User: The target is the bacterial Death on curing protein: MTPDFLSLAEVLEIHRDQIERYGGRPGIRDLGLVQSALAMPAAGFGGRYLHGDLFEMAAAYLFHIVRNHPFVDGNKRTGAVAALVFLSLNGMEIEAGEDMFEQTVRAVSEGKMDNSSIAEFFREHFAG

The starting binder is a nanobody: EVQLVESGGGLVQAGGSLRLSCVASGIHSNLRFAAWYRQPPGNERDWVATIFLEKTYYADSVKGRFTVSRDNAKNTLYLQMNSLEPEDTATYYCWDKLNRIWGQGTLVTVSS

This is the structural model for those sequences.
Amino acid sequence: MTPDFLSLAEVLEIHRDQIERYGGRPGIRDLGLVQSALAMPAAGFGGRYLHGDLFEMAAAYLFHIVRNHPFVDGNKRTGAVAALVFLSLNGMEIEAGEDMFEQTVRAVSEGKMDNSSIAEFFREHFAG
Amino acid sequence: EVQLVESGGGLVQAGGSLRLSCVASGIHSNLRFAAWYRQPPGNERDWVATIFLEKTYYADSVKGRFTVSRDNAKNTLYLQMNSLEPEDTATYYCWDKLNRIWGQGTLVTVSS
């Protein structure tokens, strides 16, 4: 089953939506860094994905968008929402408290969580 | 504050059609990522359809019969239901996936 990955246009609309809802300066700081981040969830070799399941792929959205910092503002929120949207489109709903998820996203931005740790957070809070 | 209000439910004969509406109110409510769910009597809520930007997704049980769409100017999500079957009887709910807000629901009853 091929995951339904997010396109560049979809992530840019997520960014626009998050700026519209919560404020901040809109805009792309570096388009190449957006594209680099979005290539990671589907990355692979020899017909096999680098990331072994949907939670690892979702973690890659969060990790690389946050760490690449490709937008002027809203990188943490955009990365977080992209991961949740990806999971939701693929049938996975995450039930985590807003504060707990925010703390997780902050830890990612501070370099305290890797892809595997983020994926485990999603697994622990998967609603089904 | 964002609120969702569904309408358009009612009693319809099998084979008939209905169009449900979900109107979002409040600043920055745009229903860019939204879904329809339904709760048959005595059962849990089941996913029906999702819209994300220009993409639409359907449960197998409704594919080809139901169409989800959005009117951005009116902040309204629609569910066009054709070839209705008694098994479609349920309360239908609009769900804003980004704001995580449910509407109040609208009852659809499909008679034999």

Where do they meet?

Expert: The nanobody covers a helical surface with a hydrophobic patch, including target Ile14, Val85 and Leu89. Around it lie the target's acidic Asp4, Glu10, Glu13, Asp17, Glu93 and Glu98, and basic Arg21. Numbering runs sequentially along each chain, without an antibody scheme. All structures and outcomes here are model predictions, not experimental results.

User: What does K55N+R100F do to the starting design?

Expert: It is predicted to bind worse. Binder Lys55, in CDR2, forms salt bridges with target Asp4 and Glu10, while CDR3's Arg100 only grazes the target. Losing the lysine's charge may matter, but the new complex cannot be modelled reliably.

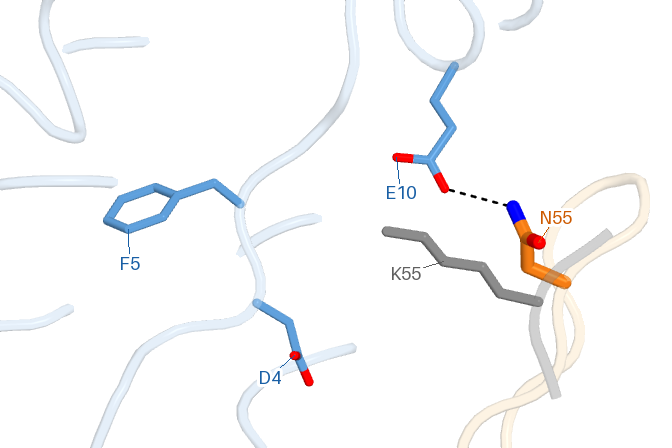
K55N beside target Asp4, Phe5 and Glu10, with the old side chain gray, the new one orange and target residues blue. These views use one predicted model apiece and draw its polar contacts as dashes; the text counts only contacts that most of the models share.

User: And F33N?

Expert: The calculation strongly disfavors it. Binder Phe33, in CDR1, rests against target Val85, Ser88 and Leu89. The variant's placement is uncertain, but small, polar asparagine probably covers this greasy surface poorly.

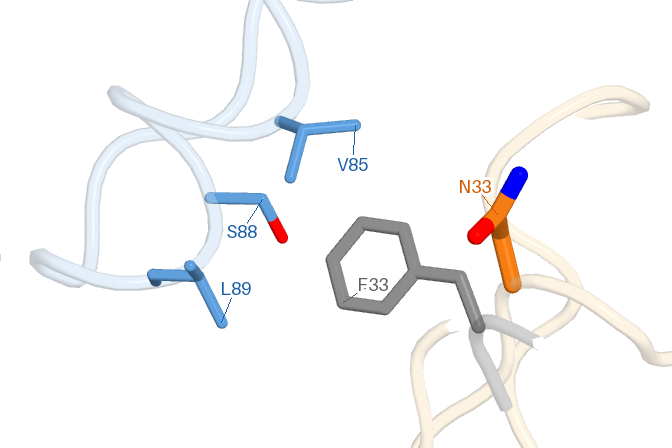
F33N with target Val85, Ser88 and Leu89.

User: How about N30Q+F52Y?

Expert: This design is expected to be a much weaker binder. Binder Asn30 hydrogen-bonds to target Asp17 and Arg21, and Phe52 lies against target Glu10, Ile14, Val85 and Leu89. Either the longer amide or the added hydroxyl could interfere; no dependable structure emerges to tell which.

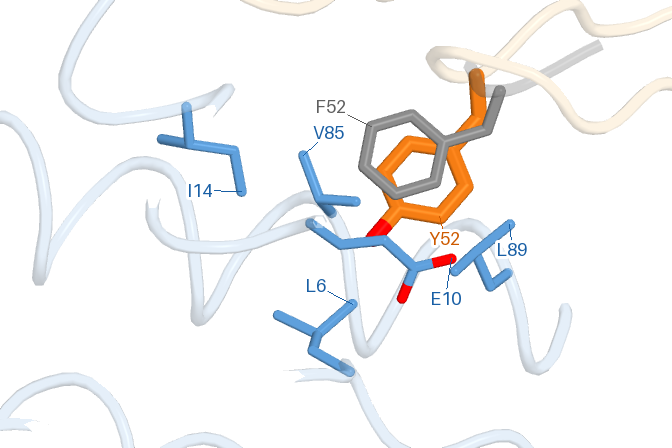
F52Y with target Glu10, Ile14, Val85 and Leu89.

User: What about K55P+R100M?

Expert: It is predicted to bind far more weakly, and its position on the target is unclear. Proline gives up binder Lys55's salt bridges and may distort CDR2, though the methionine could also contribute.

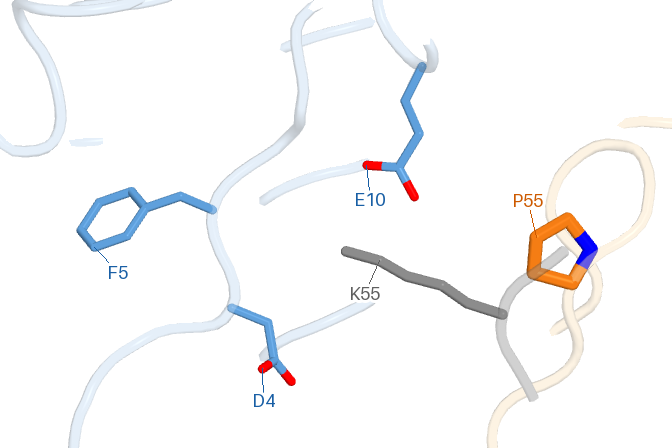
K55P with target Asp4, Phe5 and Glu10.

User: What happens with F33W?

Expert: It is expected to enhance affinity greatly, and this becomes the working design. Binder Trp33 keeps target Val85 and Ser88 and reaches Leu84 instead of Leu89. Its broader ring plausibly fills the hydrophobic surface more fully.

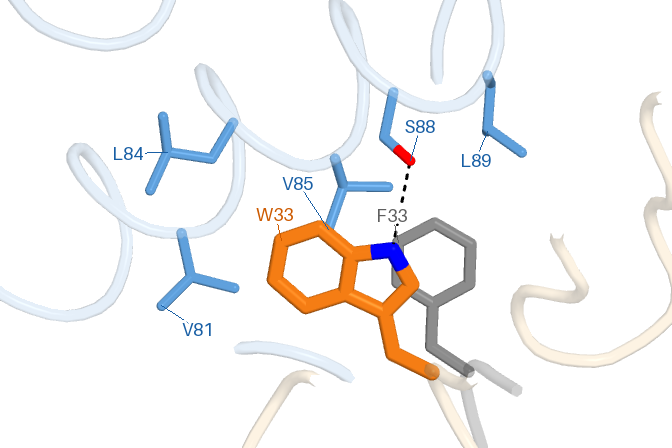
F33W with target Leu84, Val85, Ser88 and Leu89.

User: And R100Y?

Expert: The calculation disfavors this swap, so arginine stays. Binder Arg100 brushes target Ala96 and Glu98, whereas tyrosine finds no lasting partner. Such faint contacts do little to explain the loss.

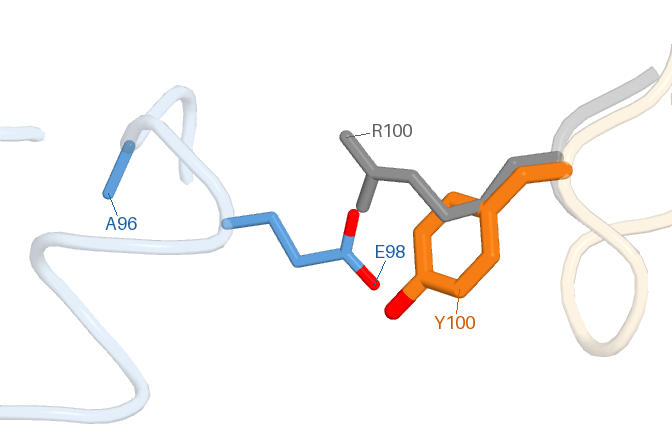
R100Y with target Ala96 and Glu98.

User: What does W33F+Y57K give?

Expert: It is predicted to bind worse than the working design. In CDR2, Tyr57 touches target Leu89, Asn90 and Gly91; lysine keeps Leu89 and forms a salt bridge with Asp4. Binder Arg100 also pairs with target Glu98. However, Phe33 loses target Leu84, and the smaller ring may outweigh those gains.

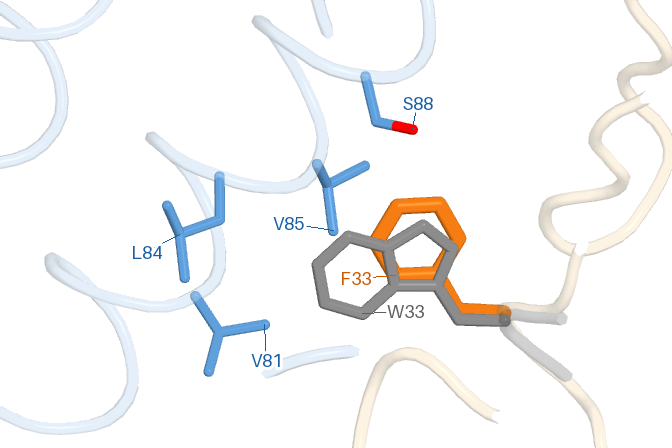
W33F with target Leu84, Val85 and Ser88.

User: How does R32L fare?

Expert: It is predicted to bind more tightly and joins Trp33 in the working design. CDR1's Arg32 pairs with target Glu13 but sits near the like-charged Arg16. Leucine leans on target Asp17 instead, while binder Asn30 gains a hydrogen bond to Arg21 and Arg100 a salt bridge to Glu98. Relief from arginine's bulk or repulsion may help.

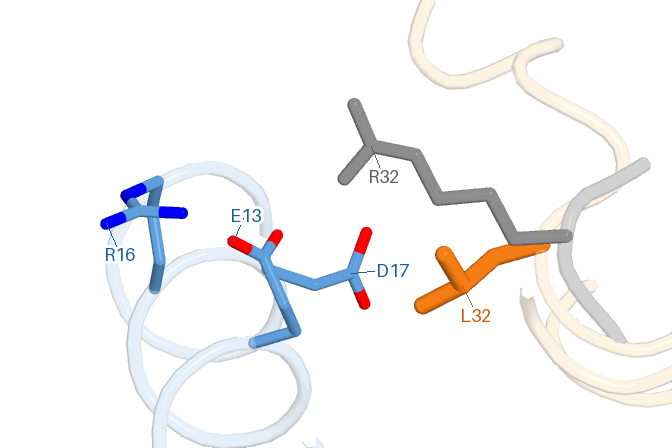
R32L with target Glu13, Arg16 and Asp17.

User: And L32K?

Expert: Predicted binding is about the same, so leucine stays. Lysine restores the salt bridge to target Glu13, while binder Asn30 loses its bond to Arg21. Positive charge alone therefore seems not to be arginine's problem; its large guanidinium group may fit less well.

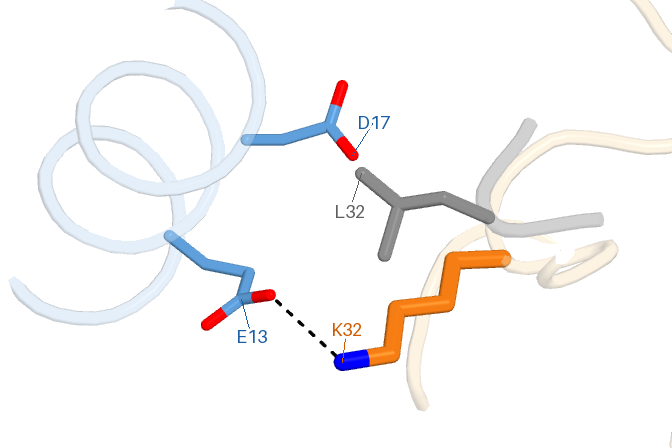
L32K with target Glu13 and Asp17.

User: What about F52W?

Expert: The calculation shows no real preference, and Phe52 remains. Tryptophan covers the same target residues and adds a hydrogen bond to Glu10, but binder Lys55 fits less closely against Asp4 and Glu10. These effects may cancel.

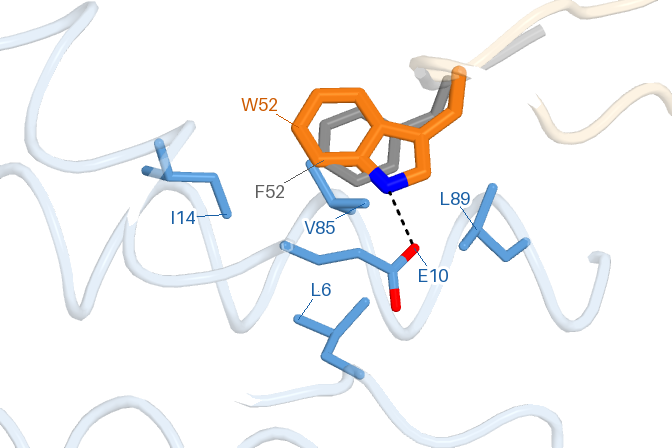
F52W with target Glu10, Ile14, Val85 and Leu89.

User: What comes of Y57K+K97Y?

Expert: This design is expected to be a stronger binder, and both swaps enter the working design. Binder Lys57 replaces tyrosine's hydrogen bond to target Asp4 with a salt bridge, still touching Leu89. In CDR3, Tyr97 trades lysine's salt bridge with target Glu93 for a hydrogen bond and close packing. Neither swap can be credited alone.

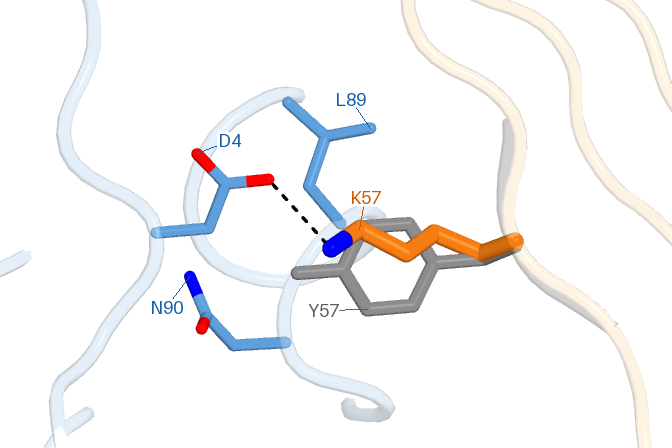
Y57K with target Asp4, Leu89 and Asn90.

User: And K55R?

Expert: Expected affinity is essentially unchanged, so Lys55 stays. Arginine keeps the salt bridges to target Asp4 and Glu10 and the hydrogen bond to Phe5's backbone. Either positive side chain appears to suit this acidic corner.

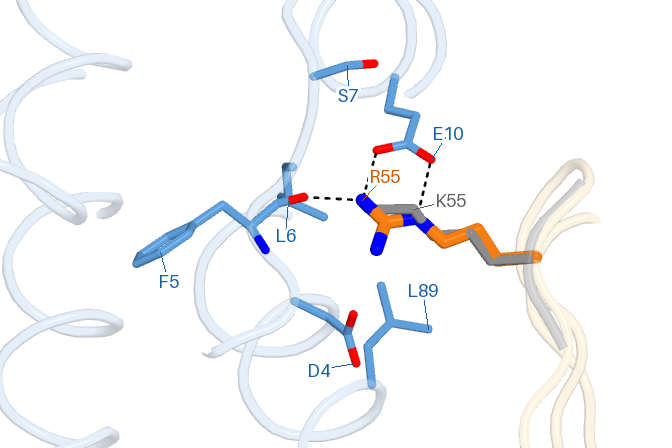
K55R with target Asp4, Phe5 and Glu10.

User: What does W33F do by itself?

Expert: It is expected to reduce affinity sharply. Phenylalanine still touches target Leu84, Val85 and Ser88 but cannot make tryptophan's hydrogen bond to Ser88. Binder Lys57 also loses target Asp4, suggesting that Trp33 helps seat the wider interface.

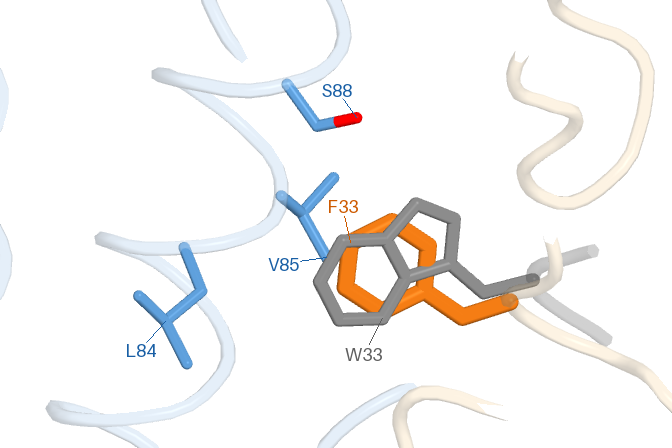
W33F with target Leu84, Val85 and Ser88.

User: And R100F alone?

Expert: It is predicted to bind about equally well, and Arg100 is kept. Phenylalanine exchanges the salt bridge with target Glu98 for packing against Gly97, Glu98 and Phe101. That hints that K55N causes the loss in K55N+R100F, although the surrounding design differs.

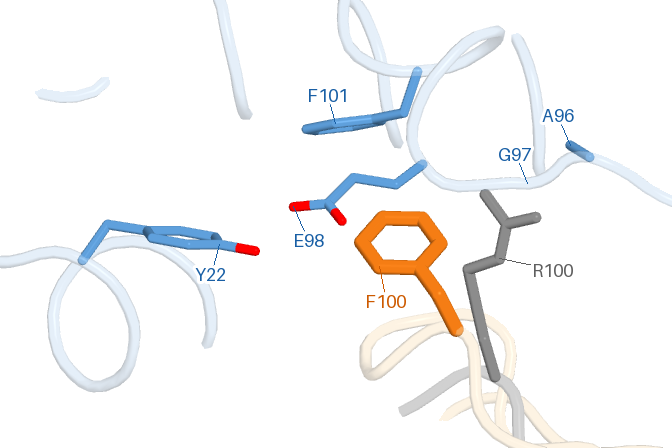
R100F with target Gly97, Glu98 and Phe101.

User: How about W33K?

Expert: The swap is disfavored by the calculation. Lysine still hydrogen-bonds to target Ser88 and touches Val85, but shifts from Leu84 to Leu89, and binder Asn30 loses its side-chain bonds to Asp17 and Arg21. A hydrogen bond without the broad ring seems insufficient.

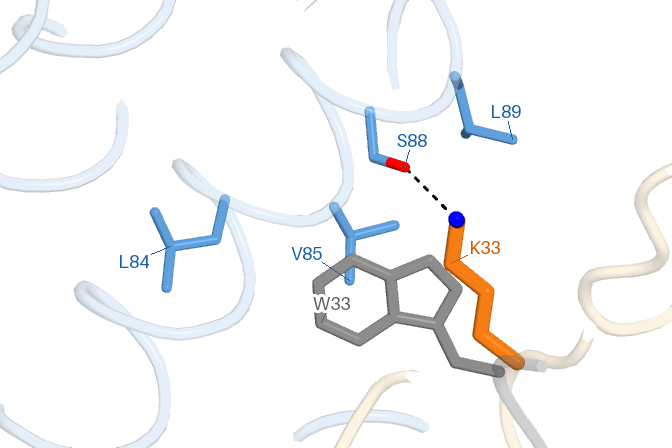
W33K with target Leu84, Val85, Ser88 and Leu89.

User: What about L98S?

Expert: It is predicted to bind more weakly, so leucine stays. CDR3's Leu98 nestles against target Arg21 and Val81, while serine reaches only Arg21. Binder Lys57 also loses target Asp4. Serine is probably too small and polar for this spot.

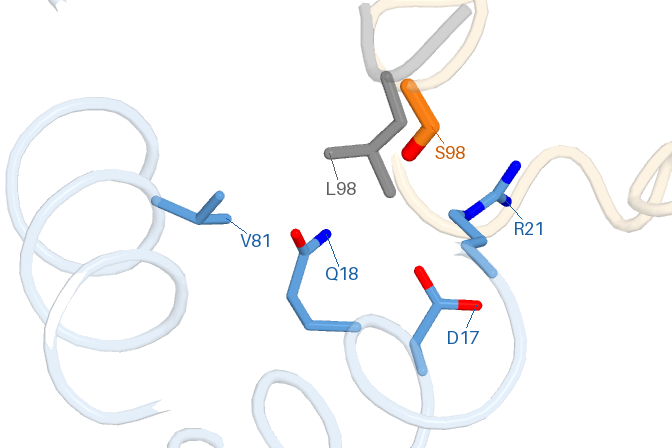
L98S with target Arg21 and Val81.

User: And N99S?

Expert: The calculation is about neutral, leaving Asn99 in place. Both side chains hydrogen-bond to target Arg21 from CDR3, so either small polar residue seems adequate.

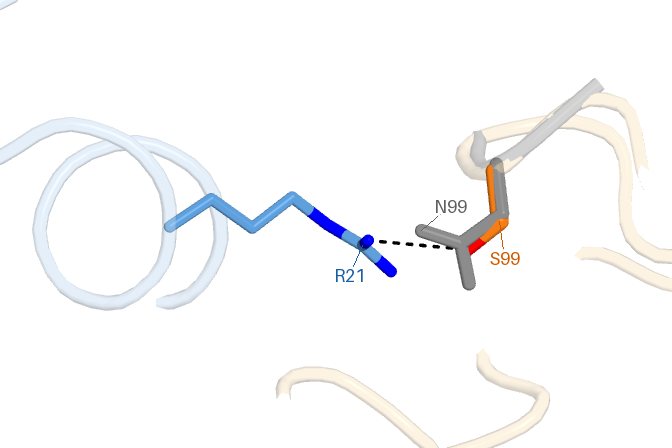
N99S with target Arg21.

User: What does Y97W+L98F do?

Expert: The pair is expected to reduce affinity and is not kept. Binder Trp97 stays against target Glu93 without tyrosine's hydrogen bond, and Phe98 leaves Val81 for Asp17 while keeping Arg21. Binder Leu32 loses Asp17, so crowding is plausible, but either swap could be responsible.

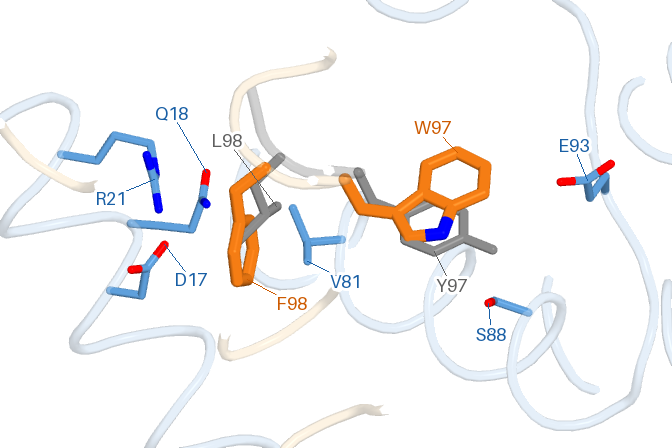
Y97W+L98F with target Asp17, Arg21, Val81 and Glu93.

User: Which design is best overall?

Expert: The one carrying R32L+F33W+Y57K+K97Y. It is predicted to bind far better than the start, with a confidently modelled interface: EVQLVESGGGLVQAGGSLRLSCVASGIHSNLLWAAWYRQPPGNERDWVATIFLEKTKYADSVKGRFTVSRDNAKNTLYLQMNSLEPEDTATYYCWDYLNRIWGQGTLVTVSS

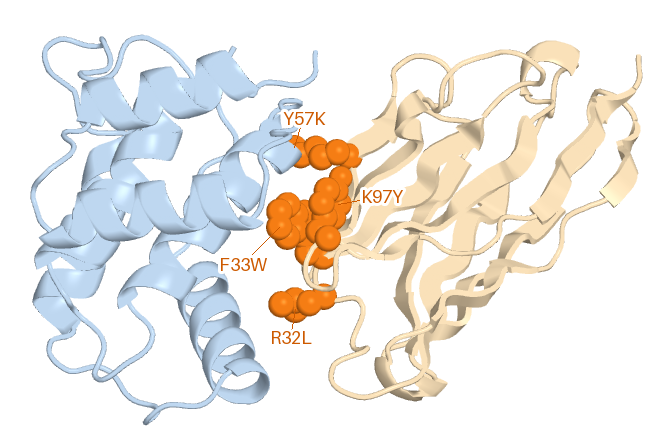
The final complex, with the target pale blue, the binder pale orange and side chains that differ from the start as orange spheres.

User: What does this target want from a binder?

Expert: Above all, the predictions favor tryptophan at binder position 33, covering target Leu84 and Val85 and hydrogen-bonding to Ser88. Around it, they favor phenylalanine or tryptophan at 52 over target Ile14, Val85 and Leu89, and leucine at 98 against Val81.

At the rim, they favor lysine or arginine at binder position 55 facing target Asp4 and Glu10, Lys57 together with Tyr97, and leucine or lysine over arginine at 32. Binder Asn30 and asparagine or serine at 99 supply hydrogen bonds to target Arg21.

They disfavor phenylalanine, lysine or asparagine at binder position 33, serine at 98, and tyrosine at 100, where arginine and phenylalanine both serve. Removing the charge at 55, N30Q+F52Y and Y97W+L98F also look risky, though that evidence comes only from paired swaps.